# Shaping an antibody against barstar

The target is barstar from Zymobacter palmae, an inhibitor of the ribonuclease barnase. The binder is an antibody Fv.

Target sequence: MSIAIIEGKAIEKEKDVYVQVASQIDFGVGYGYNYHAFLDRLGYDLERPIHIVWKDHAVSKDVLGRDFDRLVDLMEQIKRDDERFCPEGERFTFSLE

Starting design: VH: EVQLVESGGGLVQPGGSLRLSCAASGYTYSTLYIHWVRQAPGKGLEWIGGIFHRAGATIFSPKFKGRFTISADTSKNTAYLQMNSLRAEDTAVYYCARFAPLGFFPYWGQGTLVTVSS VL: DIQMTQSPSSLSASVGDRVTITCRASSSISSSYFHWYQQKPGKAPKLLIYSYSYLESGVPSRFSGSRSGTDFTLTISSLQPEDFATYYCQQSQDLWTFGQGTKVEIK

In silico complex, binder last:
């Protein structure tokens, strides 16, 4: 089980999300710390199970605006796809706290 | 750099079959997230289907389900579009493109022309 | 399924003009699932804007995307010679559908 906690109060820009998650889950060599790299690692490359907790997410939403919504939509899509095709215990999941 | 190259296009008679290939290069994939999109001469883009999940699940436009199938050989980093019972209206340039989870296509091949004619 | 209707189907413009292309969805789409592509003759489509307003890497800042309800708009603030192309919108919320295209030609 790979688990990462995003400290929402420490998010000042989108890249902070990519840095925080990659400091806790090994994203491998050549990770570019941008939206497309995050998308590829999280959606396709990394082995399951993976769980992300976004603490104080409302603070992050205020700071990131639409970039927050895009990241949540991405994670929701990955979660829904895994629920459809993977057994429990081999899925990407996340929670907003 | 990710590069996609289609091949296998050509002239085929109505009722015939053809297999297109999409070779990926630039890095190693564990699962090929390749979709096929076609474009008839002078017309717009039309999504056919693709591999959209790391578990290898495929999805198709209802228009093409049953006549076309999609497969991949990960040892060759190649996806395939098998087209059967071809008709004149299947004449098009066929593109392969890399799928992203929110459904946009950041990488495209150059296309391969399929002509269905007597 | 969700139909995407572009307007205009074609337009003529001069270098330096502001160009606006509209794509209307037949039903509500979340902004994350709406995208724009550029295609030059004889070439593959190229991703221009994803999730309605985010520019793909290498796309000039003269391109922008916006939204009002089910109407999505692509704007080129000052048309350049390399922007003469056909533009397609695409939704990905319910399967995948493209608009019919808008051809931008030299006046």

The site is mostly helical. The VH loops cover barstar's L39, Y44, L74 and F85, with the acidic D40 and D81 nearby. VL meets a more polar stretch that includes R66, R70, D73, Q77 and R80.

Antibody residues carry a VH or VL prefix, and residues without one are barstar's. Numbering is sequential along each chain. All structures, rankings and binding effects here are computed predictions, not measurements. Each variant is built from and compared with the current lead, initially the starting design.

## Variant 1

The changes are VH A55->S and VH L102->Y. The alanine grazes F85, while the leucine, in CDR-H3, rests against L74 and Q77.

The variant ranks far lower, and no reliable complex is predicted. Tyrosine may be too bulky for the leucine's place, though the serine could also contribute.

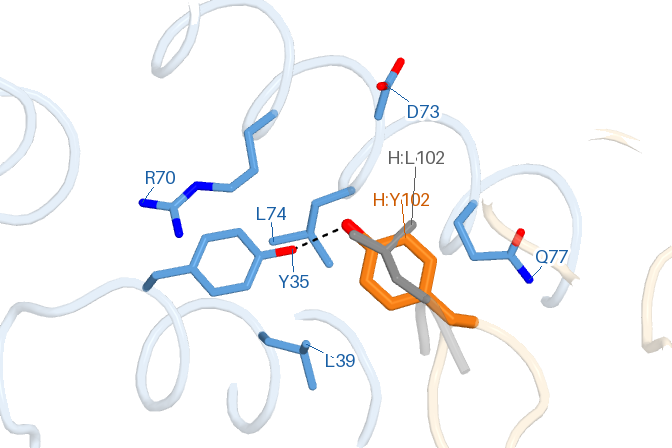
VH L102->Y near L39, L74 and Q77, with the old side chain gray, the new one orange and target residues blue. These views use one predicted model apiece and draw its polar contacts as dashes; only those that persist from model to model count as bonds in the text.

## Variant 2

VH F52->Y adds a hydroxyl to a ring lying against F85. VH F99->R replaces a residue whose backbone hydrogen-bonds to Y44.

This pair ranks higher and becomes the current lead. VH Y52 touches both D81 and F85, while VH R99 keeps the backbone bond and adds a salt bridge to D81. VH H53 loses its bonds to D81 and D82. The new charge pair plausibly outweighs that loss, but neither change is tested alone.

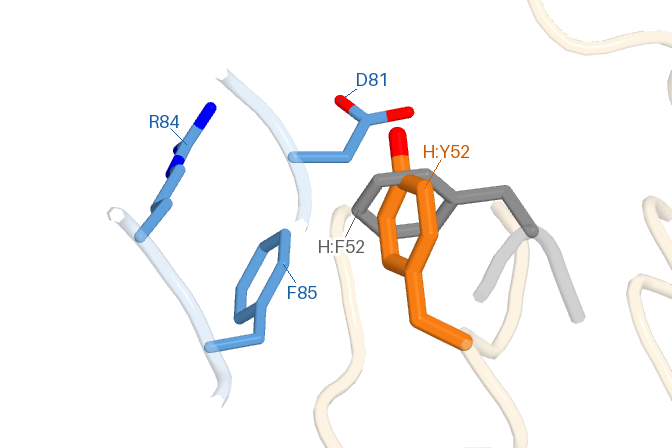
VH F52->Y beside D81, R84 and F85.

## Variant 3

Here VH A55->Y, VH P101->R and VL S53->N come together. The alanine touches F85, the proline nestles against L39, L74 and I78, and the serine hydrogen-bonds to R66.

The result ranks far lower, with its placement on barstar uncertain. One likely problem is a long, charged arginine among hydrophobic side chains.

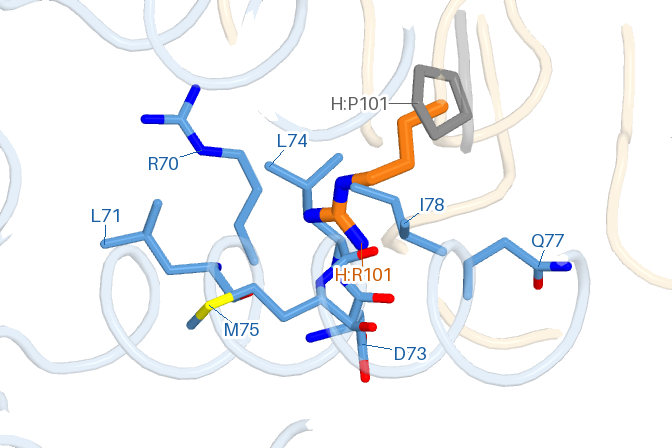
VH P101->R, overlaid on the current lead's pose, near L74, Q77 and I78.

## Variant 4

VH Y33->G removes a ring that leans on Y44. VL S32->N and VL S53->D replace serines that hydrogen-bond to D73 and R66, respectively.

Together they rank far lower and yield no dependable pose. Losing the aromatic ring could leave a gap, but the three effects cannot be separated.

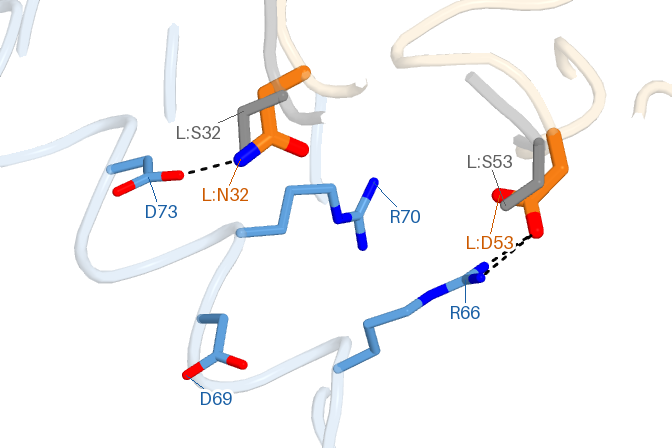
VL S32->N and VL S53->D with R66, R70 and D73.

## Variant 5

This variant combines VH A57->F, VH F104->Y and VL Y50->M. The alanine contacts F85 and the phenylalanine H36. The framework tyrosine lies against Y35 and H36 and hydrogen-bonds to R70.

It ranks far below the current lead, without a trustworthy set of contacts. Methionine offers neither the tyrosine's ring nor its hydroxyl, which may be part of the cost.

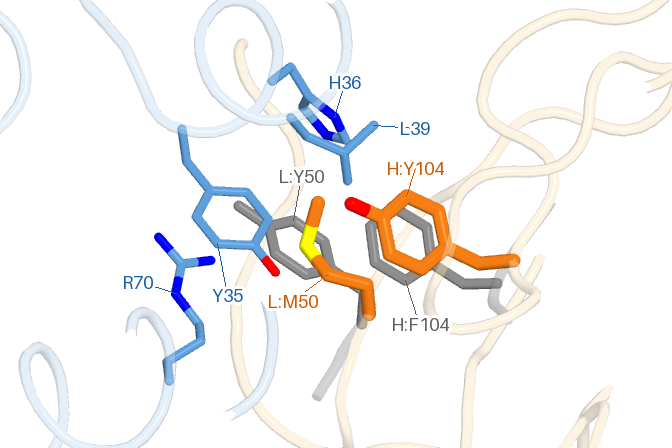
VL Y50->M and VH F104->Y near Y35, H36 and R70.

## Variant 6

VH A55->N alters the alanine next to F85. VL Y33->P replaces a CDR-L1 tyrosine that touches Q77 and hydrogen-bonds to Q77 and R80.

The pair ranks lower. VH N55 bonds to the backbone of F85, but VL P33 makes no lasting contact. The new bond probably falls short of compensating when nothing replaces the tyrosine's contacts.

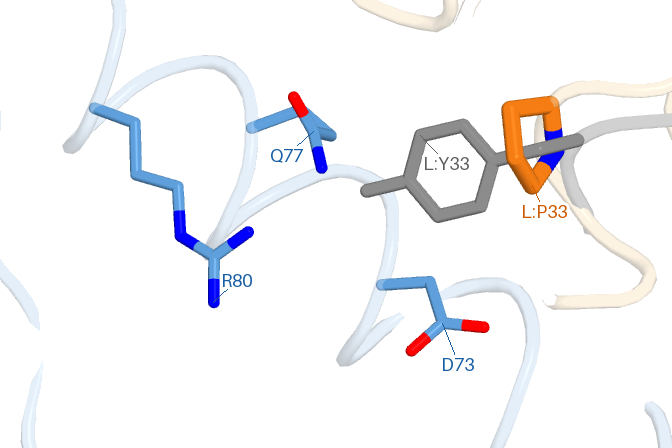
VL Y33->P with D73, Q77 and R80.

## Variant 7

The changes are VH Y29->W, VH R54->N and VH R98->T. VH Y29 touches D45, and VH R98 touches Y44. VH R54 bonds to the backbones of Y44 and L46 and contacts C86 and the similarly charged R48.

The ranking is far lower, and the model cannot place the antibody with confidence. Any relief of repulsion from R48 may be outweighed by losing the arginines' reach.

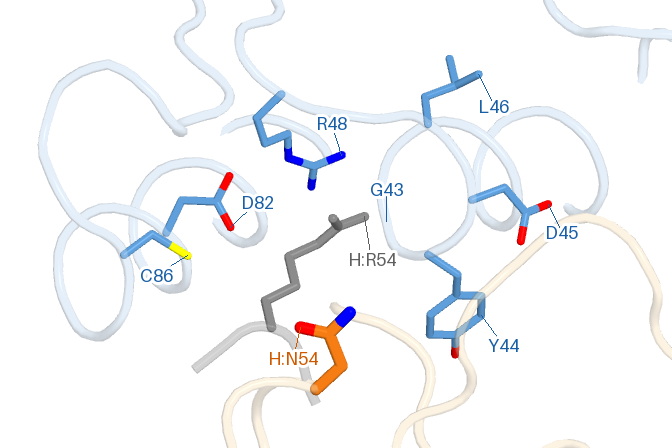
VH R54->N, overlaid on the current lead's pose, near Y44, L46 and R48.

## Variant 8

VH T31->I and VH Y52->H join VL F34->L. The threonine touches Y44 and bonds to its backbone, the tyrosine covers D81 and F85, and the phenylalanine has no consistent contact with barstar.

This combination ranks far lower, leaving the pose unresolved. Isoleucine's lack of a hydroxyl and histidine's smaller ring are both possible causes.

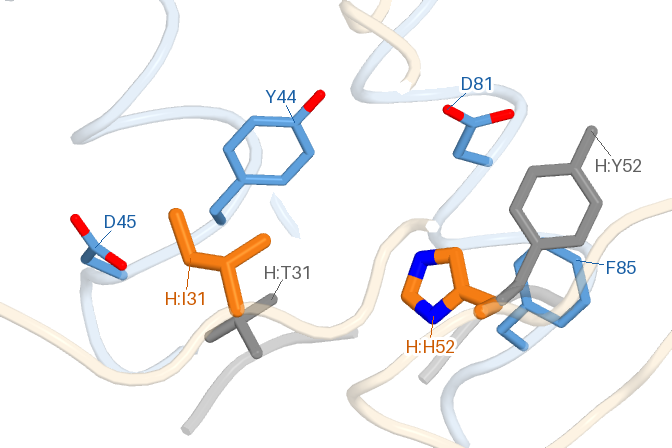
VH Y52->H and VH T31->I with Y44, D81 and F85.

## Variant 9

Next come VH R98->L, VH L102->T and VL Y54->D. The arginine contacts Y44, and the leucine D73 and L74. The tyrosine lies along R66, D67 and R70, bonding to D67 and the backbone of R66.

The variant ranks far lower and gives no credible complex. Aspartate here might repel D67, while threonine offers L74 less hydrophobic surface.

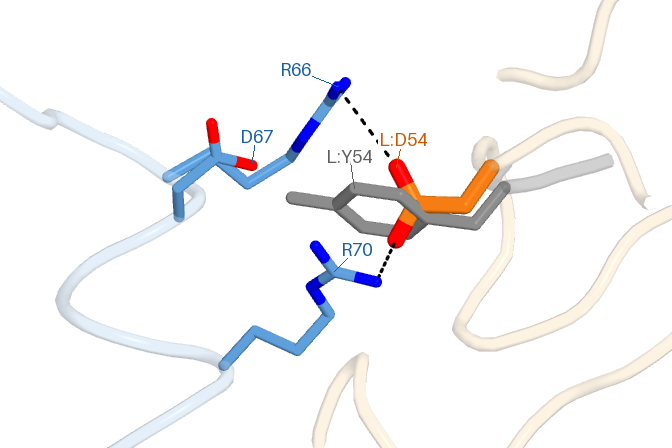
VL Y54->D beside R66, D67 and R70.

## Variant 10

VH Y33->T and VH A57->E alter residues touching Y44 and F85, respectively. VL Y33->F takes the hydroxyl off the tyrosine that bonds to Q77 and R80.

These changes rank far lower, with no secure placement. Lost hydrogen bonds, reduced aromatic contact or a charge beside F85 could each be responsible.

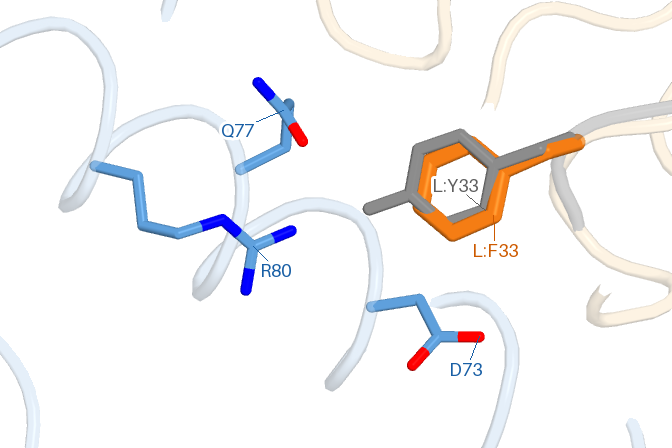
VL Y33->F near D73, Q77 and R80.

## Variant 11

This variant carries VH L32->R, VH A57->G and VL S53->D. The leucine has no regular partner on barstar, the alanine touches F85, and the serine hydrogen-bonds to R66.

It ranks higher and takes over as the current lead. VL D53 forms a salt bridge with R66, while neither new VH residue holds a contact. Elsewhere, VH Y52 gains a hydrogen bond to D81 and VH R98 a salt bridge to D40.

Better charge pairing is a reasonable explanation, though no change is isolated. The same aspartate appears in variant 4, suggesting that the trouble there involves its companions.

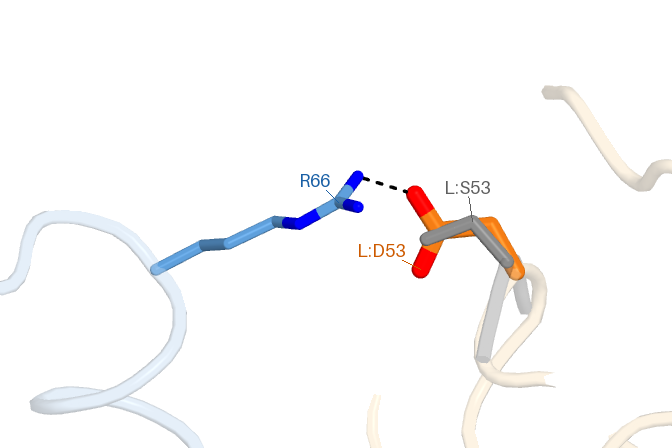
VL S53->D beside R66.

## Variant 12

VH H53->G removes a side chain resting on F85. VH A100->N enlarges a CDR-H3 residue whose backbone bonds to Y44.

The pair ranks far lower, and its docking is uncertain. Glycine may loosen CDR-H2, or asparagine may fit poorly near Y44.

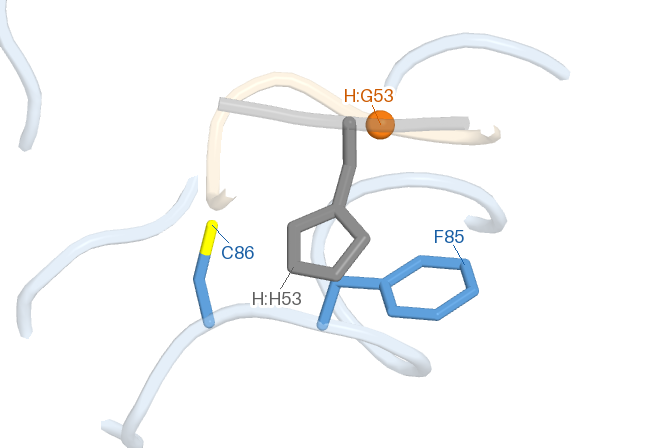
VH H53->G with F85 and C86.

## Variant 13

The changes are VH R54->V, VH R99->L and VL Y52->F. VH R54 bonds to the backbone of L46, close to R48. VH R99 pairs with D81 and bonds through its backbone to Y44, while VL Y52 only brushes R66.

A far lower ranking follows, with no convincing pose. Hydrophobic replacements cannot reproduce the arginines' polar side-chain contacts, which likely matters.

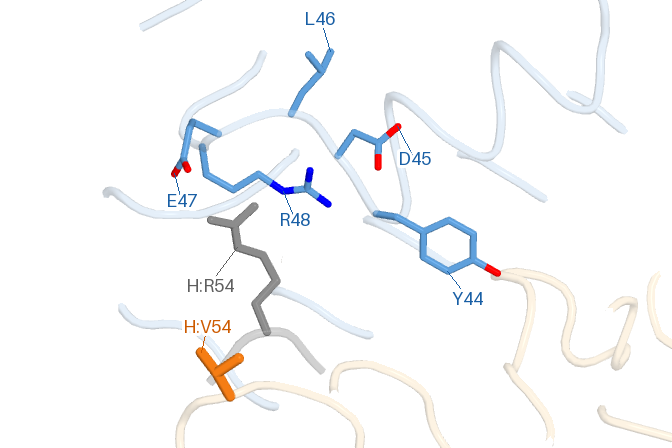
VH R54->V, overlaid on the current lead's pose, near Y44, L46 and R48.

## Variant 14

VH Y52->F restores the original ring, alongside VH A100->L and VH F104->T. The tyrosine touches D81 and F85 and hydrogen-bonds to D81. The alanine's backbone bonds to Y44, and VH F104 skims H36 and L39.

This set ranks far lower. VH F52 contacts R84 and F85 but lacks the D81 bond. VH L100 keeps its backbone bond and presses against L39 and Y44, while VH T104 makes no stable contact. VH L102 and VL Y33 both lose interactions with Q77, so the larger leucine may disturb the surrounding fit, adding to any cost of the missing hydroxyl.

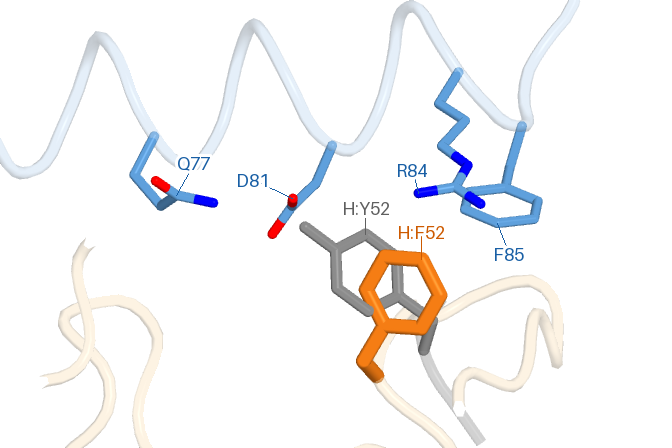
VH Y52->F beside D81, R84 and F85.

## Variant 15

VH R99->N replaces the arginine that pairs with D81 and bonds through its backbone to Y44. VH L102->Q replaces the leucine lying against D73, L74 and Q77.

The variant ranks far lower, and no clear binding arrangement emerges. Neutral amides probably substitute poorly for both a charge and a hydrophobic contact.

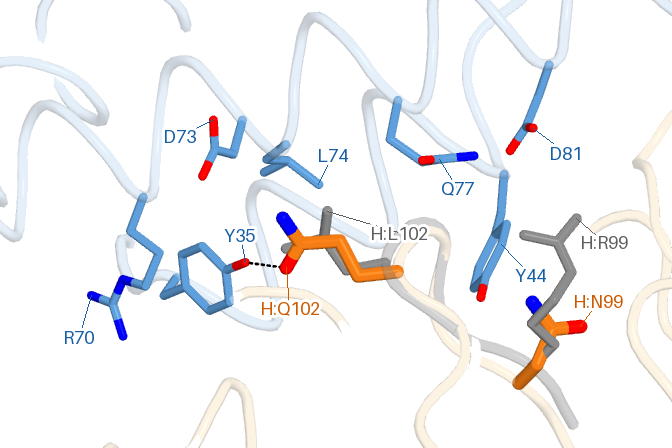
VH L102->Q and VH R99->N with Y44, L74, Q77 and D81.

## Variant 16

VH A55->N and VL Y33->P return, now with VL Q93->Y. The alanine lightly touches F85, VL Y33 hydrogen-bonds to Q77 and R80, and the CDR-L3 glutamine has no persistent contact.

The trio ranks higher and becomes the current lead. VH N55 bonds to the backbone of F85, VL P33 rests on Q77, and the backbone of VL Y93 bonds to R80. The pose shifts: VH Y33 moves from Y44 to F85, VH R32 meets Y44, and VH Y52 loses its D81 bond while gaining contact with C86.

Unlike in variant 6, the changed VL residues engage Q77 and R80, which may explain the reversal. VL Y93 cannot take sole credit, because the changes from variant 11 are also present.

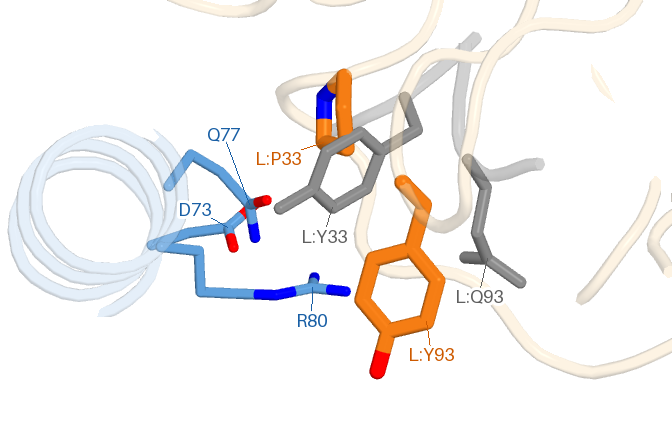
VL Y33->P and VL Q93->Y near D73, Q77 and R80.

## Variant 17

VH S30->V and VH G56->F alter positions with no sustained contact. VH A100->D replaces an alanine that just reaches Y44.

The result ranks far lower. The valine and phenylalanine find no partners, and VH D100 sits against L39. VH L102 and VL P33 lose touch with Q77, as does VL Y50 with H36. A charge against hydrophobic L39 is a likely cost, though replacing glycine could also strain CDR-H2.

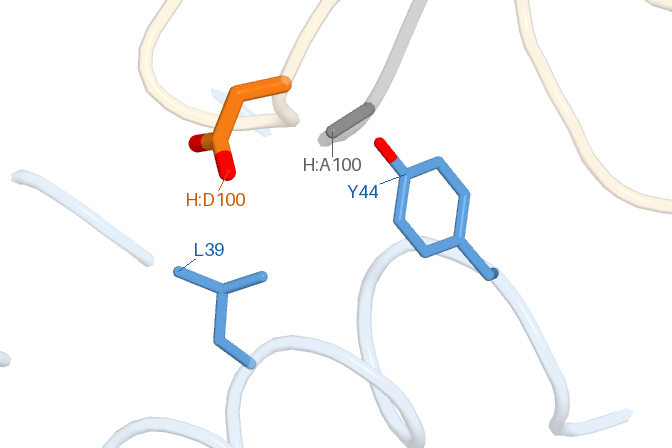
VH A100->D beside L39 and Y44.

## What barstar wants from a binder

Variant 16 is the best design overall, ranking far higher than the start with a confidently predicted interface. It carries VH L32->R, VH F52->Y, VH A55->N, VH A57->G and VH F99->R, plus VL Y33->P, VL S53->D and VL Q93->Y.

Final design: VH: EVQLVESGGGLVQPGGSLRLSCAASGYTYSTRYIHWVRQAPGKGLEWIGGIYHRNGGTIFSPKFKGRFTISADTSKNTAYLQMNSLRAEDTAVYYCARRAPLGFFPYWGQGTLVTVSS VL: DIQMTQSPSSLSASVGDRVTITCRASSSISSSPFHWYQQKPGKAPKLLIYSYDYLESGVPSRFSGSRSGTDFTLTISSLQPEDFATYYCQQSYDLWTFGQGTKVEIK

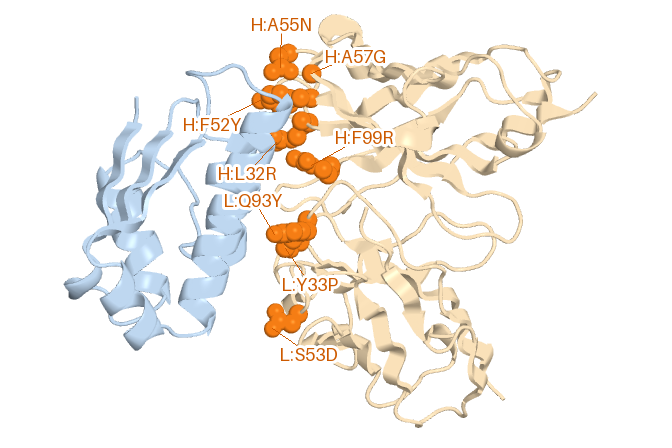
The final complex, with barstar pale blue, the antibody pale orange and side chains that differ from the start as orange spheres.

Because every variant combines changes, preferences at single positions are inferences. The predictions favor a compact, hydrophobic CDR-H3 tip, with VH P101 against L39 and Y44, VH L102 against Y35, L39, L74 and Q77, and a small VH A100 beside them. Around it they favor complementary charges: VH R99 for D81, VH R32 for D45, and VL D53 for R66 and R70.

They also favor aromatic rings on both flanks, with VH Y33 and VH Y52 at F85, and VL Y50, VL Y52 and VL Y54 across Y35, H36 and R70. Small polar residues add hydrogen bonds, from VH N55 to the backbone of F85 and from VL S30 and VL S32 to D73.

The predictions argue against larger, polar or charged replacements at the CDR-H3 tip, against trading the interface arginines for shorter neutral residues, and against giving up the VL contacts with Q77 and R80 unless others take their place.